Q: The target is ribosome-binding factor A from an unclassified Spirochaetota bacterium.

Target sequence: MSSKIRMQRLNRTIMKEISQVISTEVKDPRLLSLISVVNVDLSPDMHNMKVEVSVYSRNEVHNIKSLEALSNAAGFISSLVSKNLRLKHAPNIEFKRSHLIEDTARIQKAIKEMTGDDSVDESQDQ

Starting minibinder: SEERMRRILERVLERSREWVRETGLNKKILRALEKAFKEGDYEEFLFIAFNHPDFYEIFKKVMAQ

Backbone model:
Amino acid sequence: MSSKIRMQRLNRTIMKEISQVISTEVKDPRLLSLISVVNVDLSPDMHNMKVEVSVYSRNEVHNIKSLEALSNAAGFISSLVSKNLRLKHAPNIEFKRSHLIEDTARIQKAIKEMTGDDSVDESQDQ
Amino acid sequence: SEERMRRILERVLERSREWVRETGLNKKILRALEKAFKEGDYEEFLFIAFNHPDFYEIFKKVMAQ
Repeated sequence: MSSKIRMQRLNRTIMKEISQVISTEVKDPRLLSLISVVNVDLSPDMHNMKVEVSVYSRNEVHNIKSLEALSNAAGFISSLVSKNLRLKHAPNIEFKRSHLIEDTARIQKAIKEMTGDDSVDESQDQ
Repeated sequence: SEERMRRILERVLERSREWVRETGLNKKILRALEKAFKEGDYEEFLFIAFNHPDFYEIFKKVMAQ
């Protein structure tokens, strides 16, 4: 139980540091999308780290290029994060794009649910 | 009604601010959500939130209330 809690705290700390480094230190002009770190999974031996990111732009080419830029910077990010957090080794970071639900149909369904049960009878009453 | 949606998304935004304050994460995403809300662009708000799981989880929790 406490070991699981300590790993969760470490992962959150790493998530915070990776997010900050991406925001302030990665200067690649191809980072045109809104980027968030979704999950960090550090291997038990601390040599490998999977980092799930969400990239958002309506232009999918920007999302692809943003993910490529992050992957190309993985060594730099790992080095800086490890230095800042005083890790013994810089883990090998693999960036993966999160499989998010950005389907227009899901957005329209959410709008319908929030606007109420009488979607065909909007603000028209008397 | 659109007013009900506005109230829901306002609560989502309030909780998102608290989460960002507590974690220090995703400040740029929060700013994008705030801009969309201020402009009344609720479709864009949802696109942003649904593409960023921490904010999607907040949205789901608000909807469960």

A: All structures and binding changes here are computed predictions for each variant, not measurements.

Q: Would the binder mutation E2D be a step backward?

A: No, the prediction is more like standing still. Either acidic side chain, at the start of helix 1, only grazes target T115, so shortening it changes little. The starting design remains the reference, the best so far.

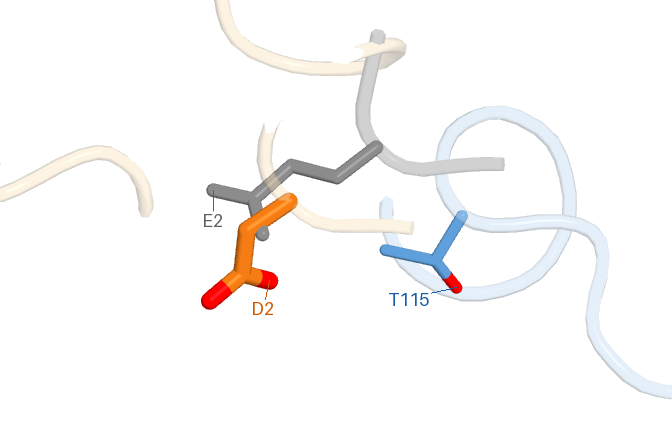
E2D beside target T115, with the old side chain gray, the new one orange and target residues blue. Here and below, any dashes link polar atoms that lie close in one sampled model; only those that persist from model to model count as bonds in the text.

Q: What is the outlook for complex formation with M5W?

A: It is predicted to be disfavoured. The flexible methionine in helix 1 rests against target I111, M114 and T115. With tryptophan, no reliable bound arrangement emerges, so poor fit of the rigid rings is only a guess. Methionine stays.

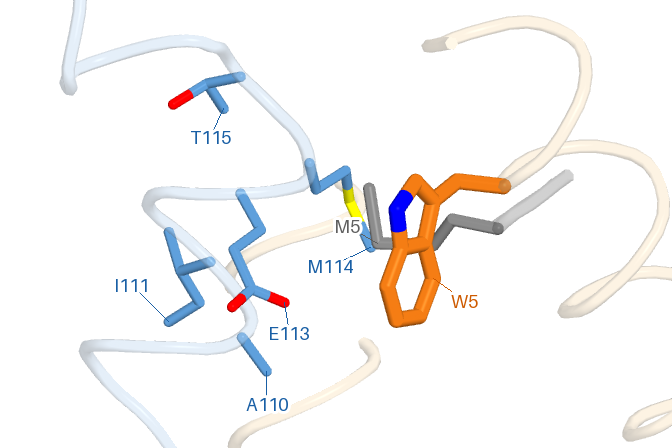
M5W with target I111, M114 and T115.

Q: Does F47R bring stronger binding than the reference?

A: Yes, stronger binding is predicted. The phenylalanine in helix 3 lies against target Y56 and I107. Arginine keeps both contacts and adds a salt bridge to target E102, suggesting that a long chain with a positive tip suits this spot. This becomes the reference.

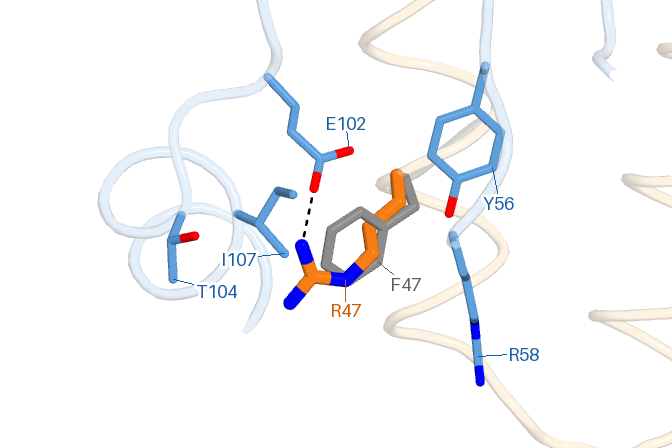
F47R with target Y56, E102 and I107.

Q: With that arginine in place, would M5W be a step backward?

A: Yes, predicted binding worsens greatly. Tryptophan touches target E113 and M114 but gives up I111 and T115. Binder S1 and R4 lose hydrogen bonds to the backbone of target T115 and E113, respectively, and binder I8 leaves target M114. The bulk seems to unseat helix 1, and the mutation is dropped.

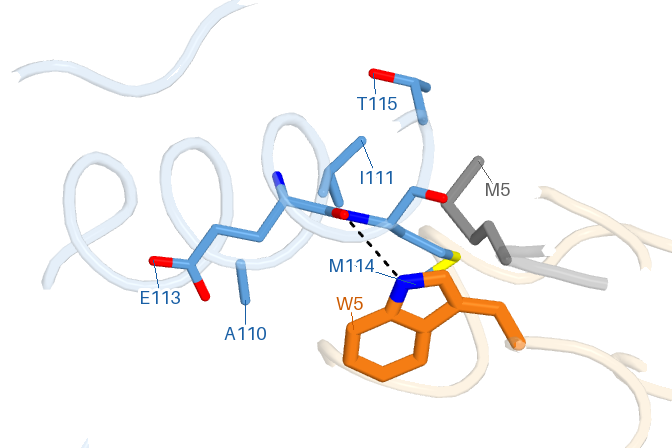
M5W with target I111, E113, M114 and T115.

Q: How does L25M affect complex formation?

A: It is predicted to leave it unaffected. This loop leucine touches target K16. Methionine also reaches target M15 and S19, and binder K28 gains a hydrogen bond to the backbone of target S23. The added contacts bring no clear advantage, so leucine stays.

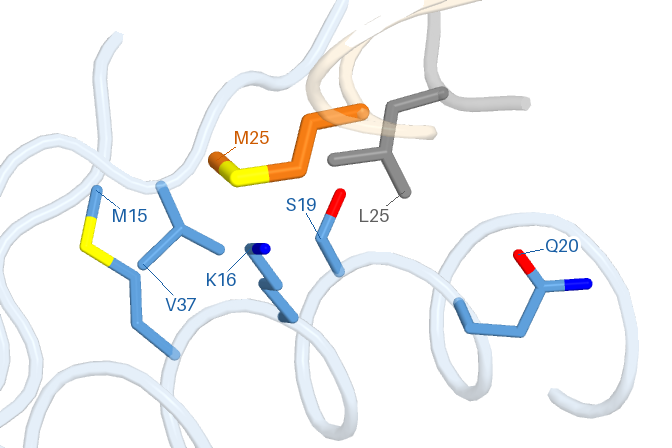
L25M with target M15, K16 and S19.

Q: Does N51H strengthen binding?

A: No, modelled binding matches the reference. Both residues, in helix 3, touch target Y56 and make a backbone hydrogen bond with target S54. Histidine rests against target E102 where asparagine hydrogen-bonds to it, apparently an even trade. The reference is unchanged.

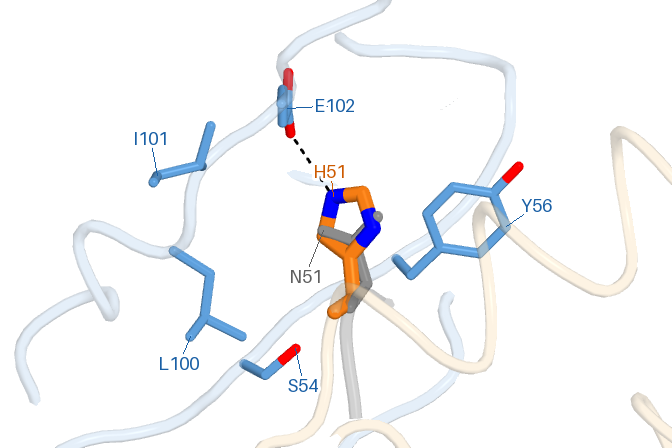
N51H with target S54, Y56 and E102.

Q: Would R47K set the binder back?

A: No, it is expected to hold level, and arginine stays. Lysine keeps the packing against target Y56 and I107 but loses the salt bridge to E102. That particular bridge therefore looks dispensable, and a long, positively charged side chain may be enough.

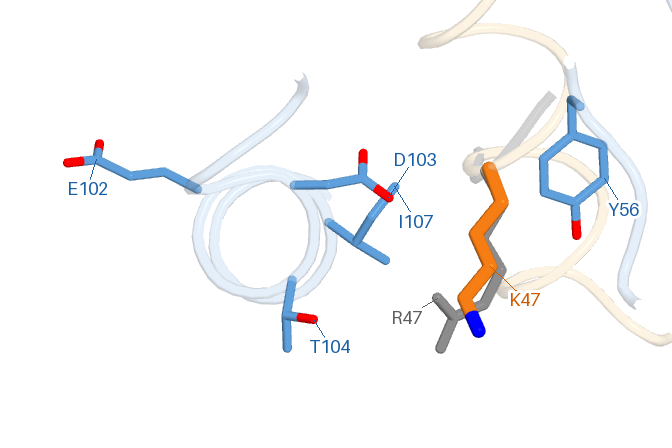
R47K with target Y56, E102 and I107.

Q: What happens to complex formation with F59M?

A: It is predicted to be strongly disfavoured. The phenylalanine in helix 4 covers target A110 and M114, while methionine reaches only M114. Being hydrophobic is apparently not enough here, and the mutation is discarded.

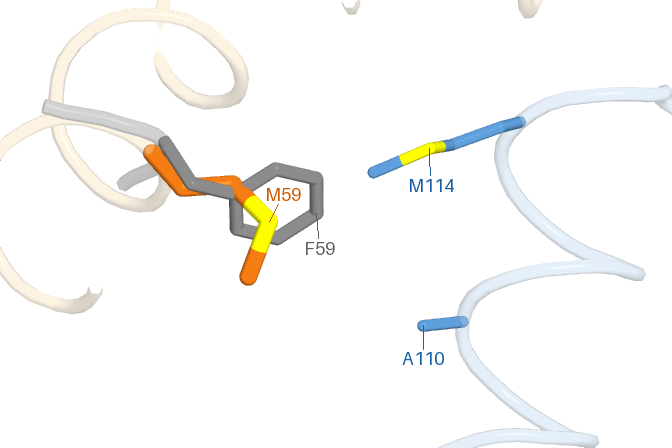
F59M with target A110 and M114.

Q: Does F59Y give stronger binding?

A: No, predicted binding equals that of the reference, which stands. Tyrosine also keeps target M114 and loses A110, so that lost contact alone cannot explain methionine's result. The flat aromatic ring is more likely what matters.

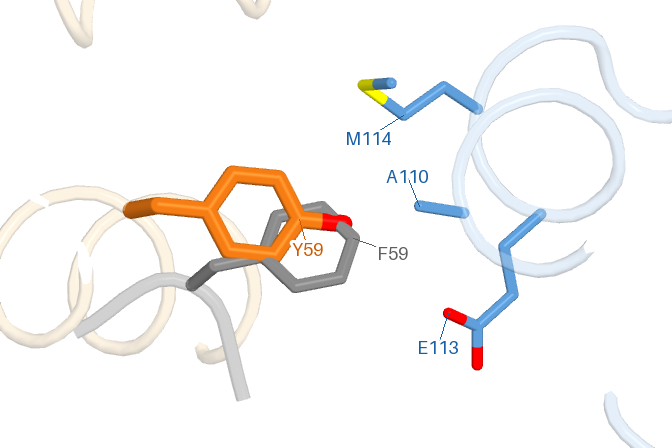
F59Y with target A110 and M114.

Q: Would L46D be a step backward?

A: Yes, modelled binding worsens. This leucine in helix 3 nestles against target I107, I111 and M114, and aspartate retains only I107. Binder M5 also leaves target M114, and binder R4 loses its hydrogen bonds to the target backbone. A short, charged group probably suits this greasy patch poorly, so leucine stays.

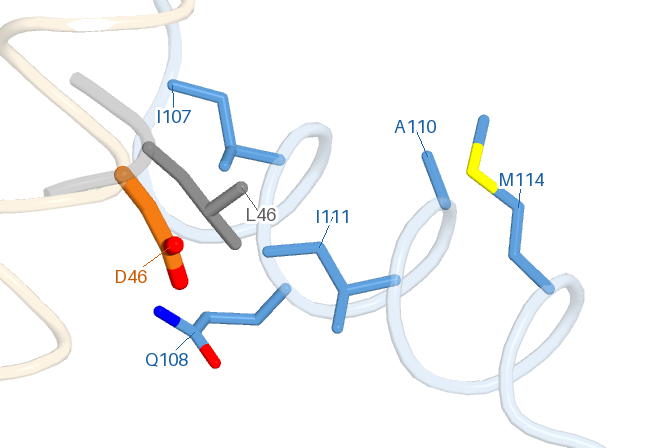
L46D with target I107, I111 and M114.

Q: How does complex formation respond to M63D?

A: It is predicted to be disfavoured. The methionine in helix 4 leans on target M114, which aspartate hardly reaches. Binder E43 picks up a contact with target I111, but this does not seem to replace the hydrophobic cover. Methionine is kept.

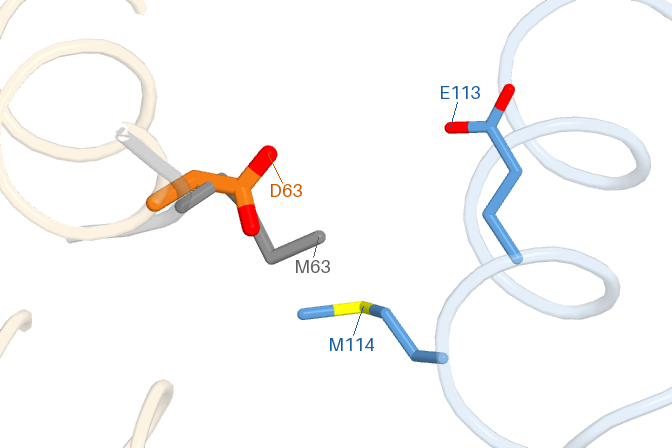
M63D with target E113 and M114.

Q: Does N51A bind more strongly than the reference?

A: Yes, it is predicted to, and it becomes the new reference. Alanine keeps the backbone hydrogen bond with target S54 and the contact with Y56, while losing the hydrogen bond to E102. The contacts don't explain the gain, though alanine's small size and preference for helices may help.

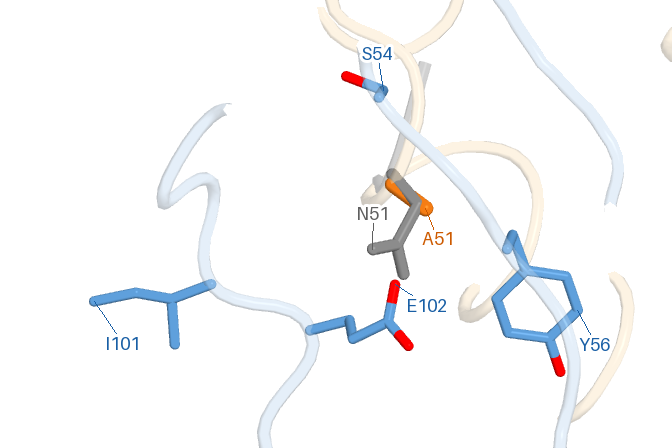
N51A with target S54, Y56 and E102.

Q: Would I48F be a step backward?

A: Yes, a large one in predicted binding. Both side chains, in helix 3, touch target L34 and Y56. With phenylalanine, however, binder A32 and H52 lose target L34, and H52 also loses target S54. The ring may crowd out its neighbours, despite new contacts elsewhere. Isoleucine stays.

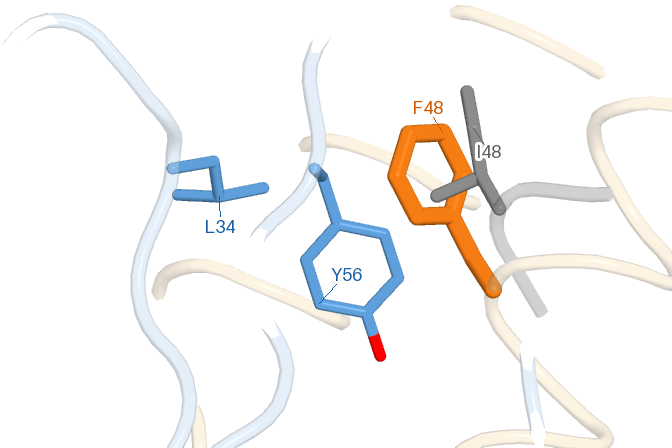
I48F with target L34 and Y56.

Q: What does L9K do to complex formation?

A: The prediction strongly disfavours it. The leucine in helix 1 presses against target M114, whereas lysine only brushes it. Binder R4 loses its hydrogen bonds to the target backbone, and binder L46 loses target I107. A charge here appears to disturb the whole hydrophobic cluster, so the reference holds.

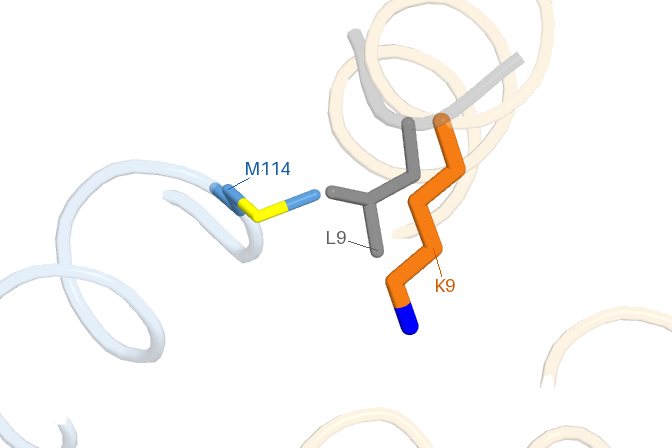
L9K with target M114.

Q: Does F59R bring stronger binding?

A: No, predicted binding weakens sharply. Arginine merely skims target A110, E113 and M114, losing phenylalanine's close packing and forming no salt bridge with E113. Together with the methionine and tyrosine results, this suggests a need for an aromatic ring. Phenylalanine stays.

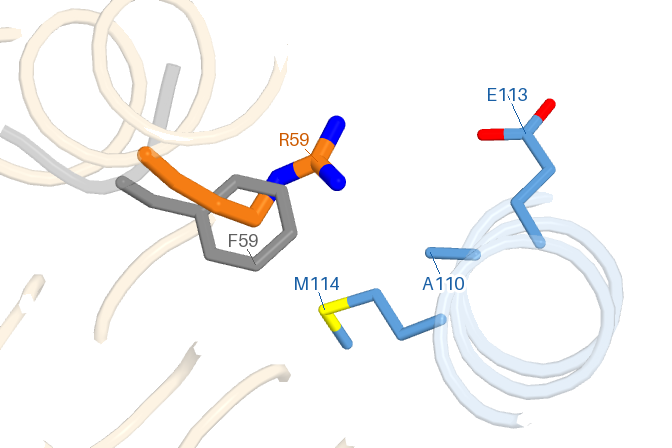
F59R with target A110, E113 and M114.

Q: Would I29V cost the binder ground?

A: Yes, binding is expected to worsen. The isoleucine in helix 2 sits against target L34. Valine, one carbon shorter, only grazes target L34, I35 and S36, and binder I48 loses L34 too. Contacts form elsewhere, but the extra reach seems to matter more, and isoleucine is retained.

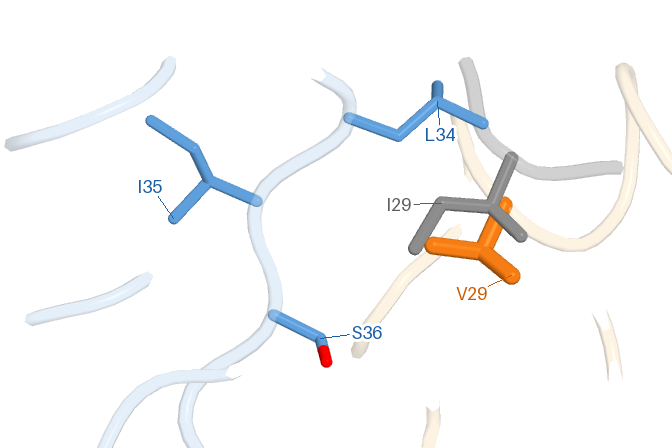
I29V with target L34, I35 and S36.

Q: How does E44K affect complex formation?

A: It is predicted to be heavily disfavoured. The glutamate in helix 3 hydrogen-bonds to target Y56 and forms a salt bridge with target R58, packing against both. The lysine variant has no dependable modelled placement, but repulsion from R58 is a plausible cause. Glutamate stays.

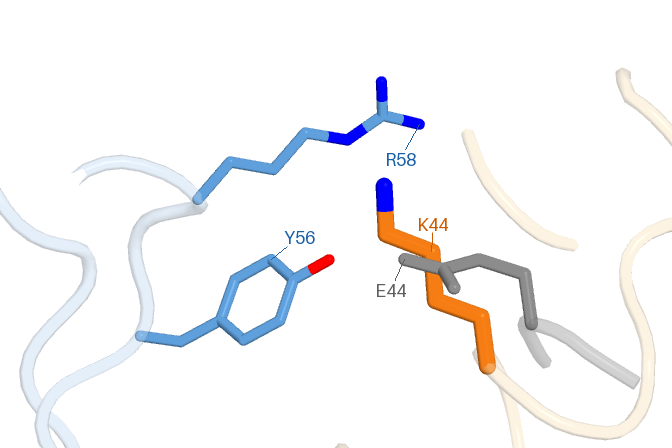
E44K with target Y56 and R58.

Q: Does H52F bring stronger binding than the reference?

A: Yes, stronger binding is predicted, and the mutation is carried forward. This loop histidine lies across target strand residues L34, I35, S36, S54 and Y56, hydrogen-bonding to S36. Phenylalanine keeps that packing and adds target V55. Binder N26 now supplies a hydrogen bond to S36, while binder A51 loses its bond with S54. A nonpolar ring probably suits this largely hydrophobic surface better.

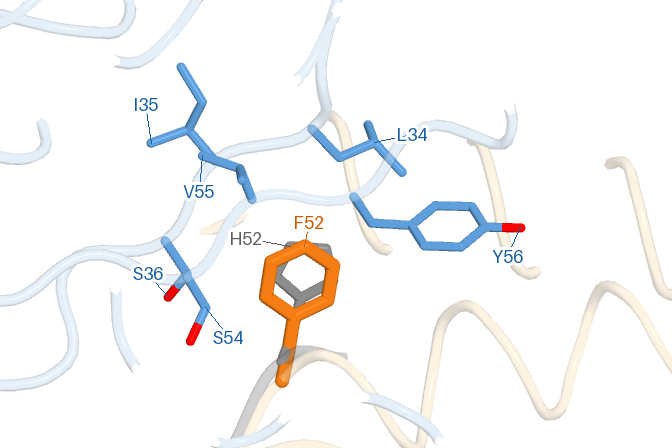
H52F with target L34, I35, S36, S54, V55 and Y56.

Q: Would N26D be a step backward?

A: No, predicted binding stays about level. Asparagine and aspartate both hydrogen-bond from this loop to target S36, which may be all the position needs. Binder R47 is no longer close to the like charge of target R58, with no evident benefit. Asparagine stays.

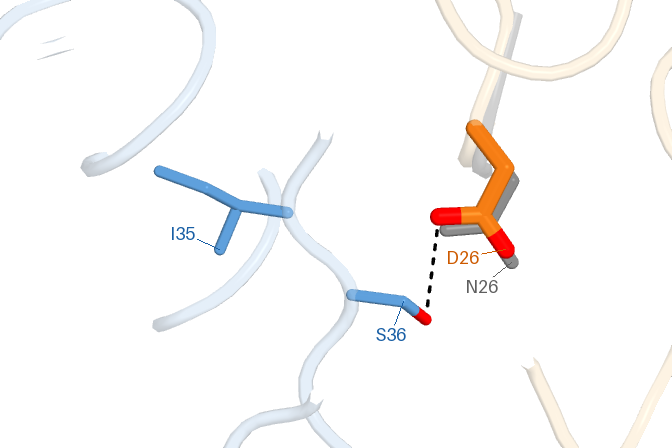
N26D with target I35 and S36.

Q: Which design is best overall?

A: The one carrying F47R+N51A+H52F. Its predicted binding is far better than the starting design's, and its interface is modelled with confidence.

Final sequence: SEERMRRILERVLERSREWVRETGLNKKILRALEKAFKEGDYEEFLRIAFAFPDFYEIFKKVMAQ

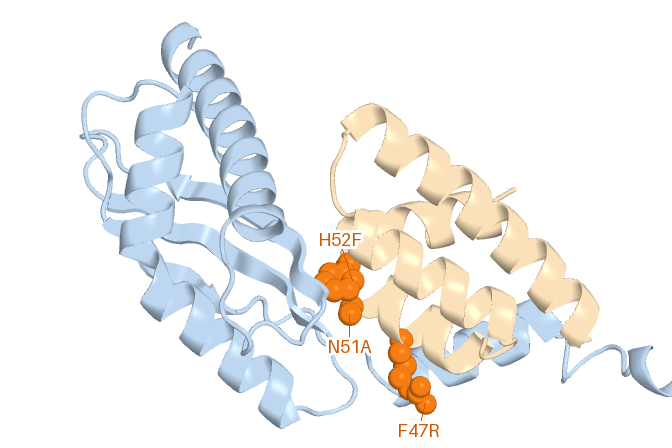
The final complex, with the target pale blue, the binder pale orange and the side chains changed by F47R+N51A+H52F as orange spheres.

Q: What does this target want from a binder?

A: The predictions favor hydrophobic cover on two surfaces. On the target helix bearing I107, A110, I111 and M114, they favor binder M5, L9, L46 and M63, with an aromatic ring, phenylalanine or tyrosine, at 59. Charges at 9, 46, 59 or 63 are best avoided, as are tryptophan at 5 and methionine at 59.

On the target strands around L34 and Y56, they favor phenylalanine at binder position 52, a small alanine at 51, and isoleucine at 29 and 48. Size matters both ways, since valine at 29 appears too short and phenylalanine at 48 too bulky.

Among the charged positions, the predictions favor arginine or lysine at binder position 47, along target Y56 and I107, and glutamate at 44, facing target R58. Reversing the charge at 44 is to be avoided, while binder positions 2, 25 and 26 tolerate the conservative mutations tried.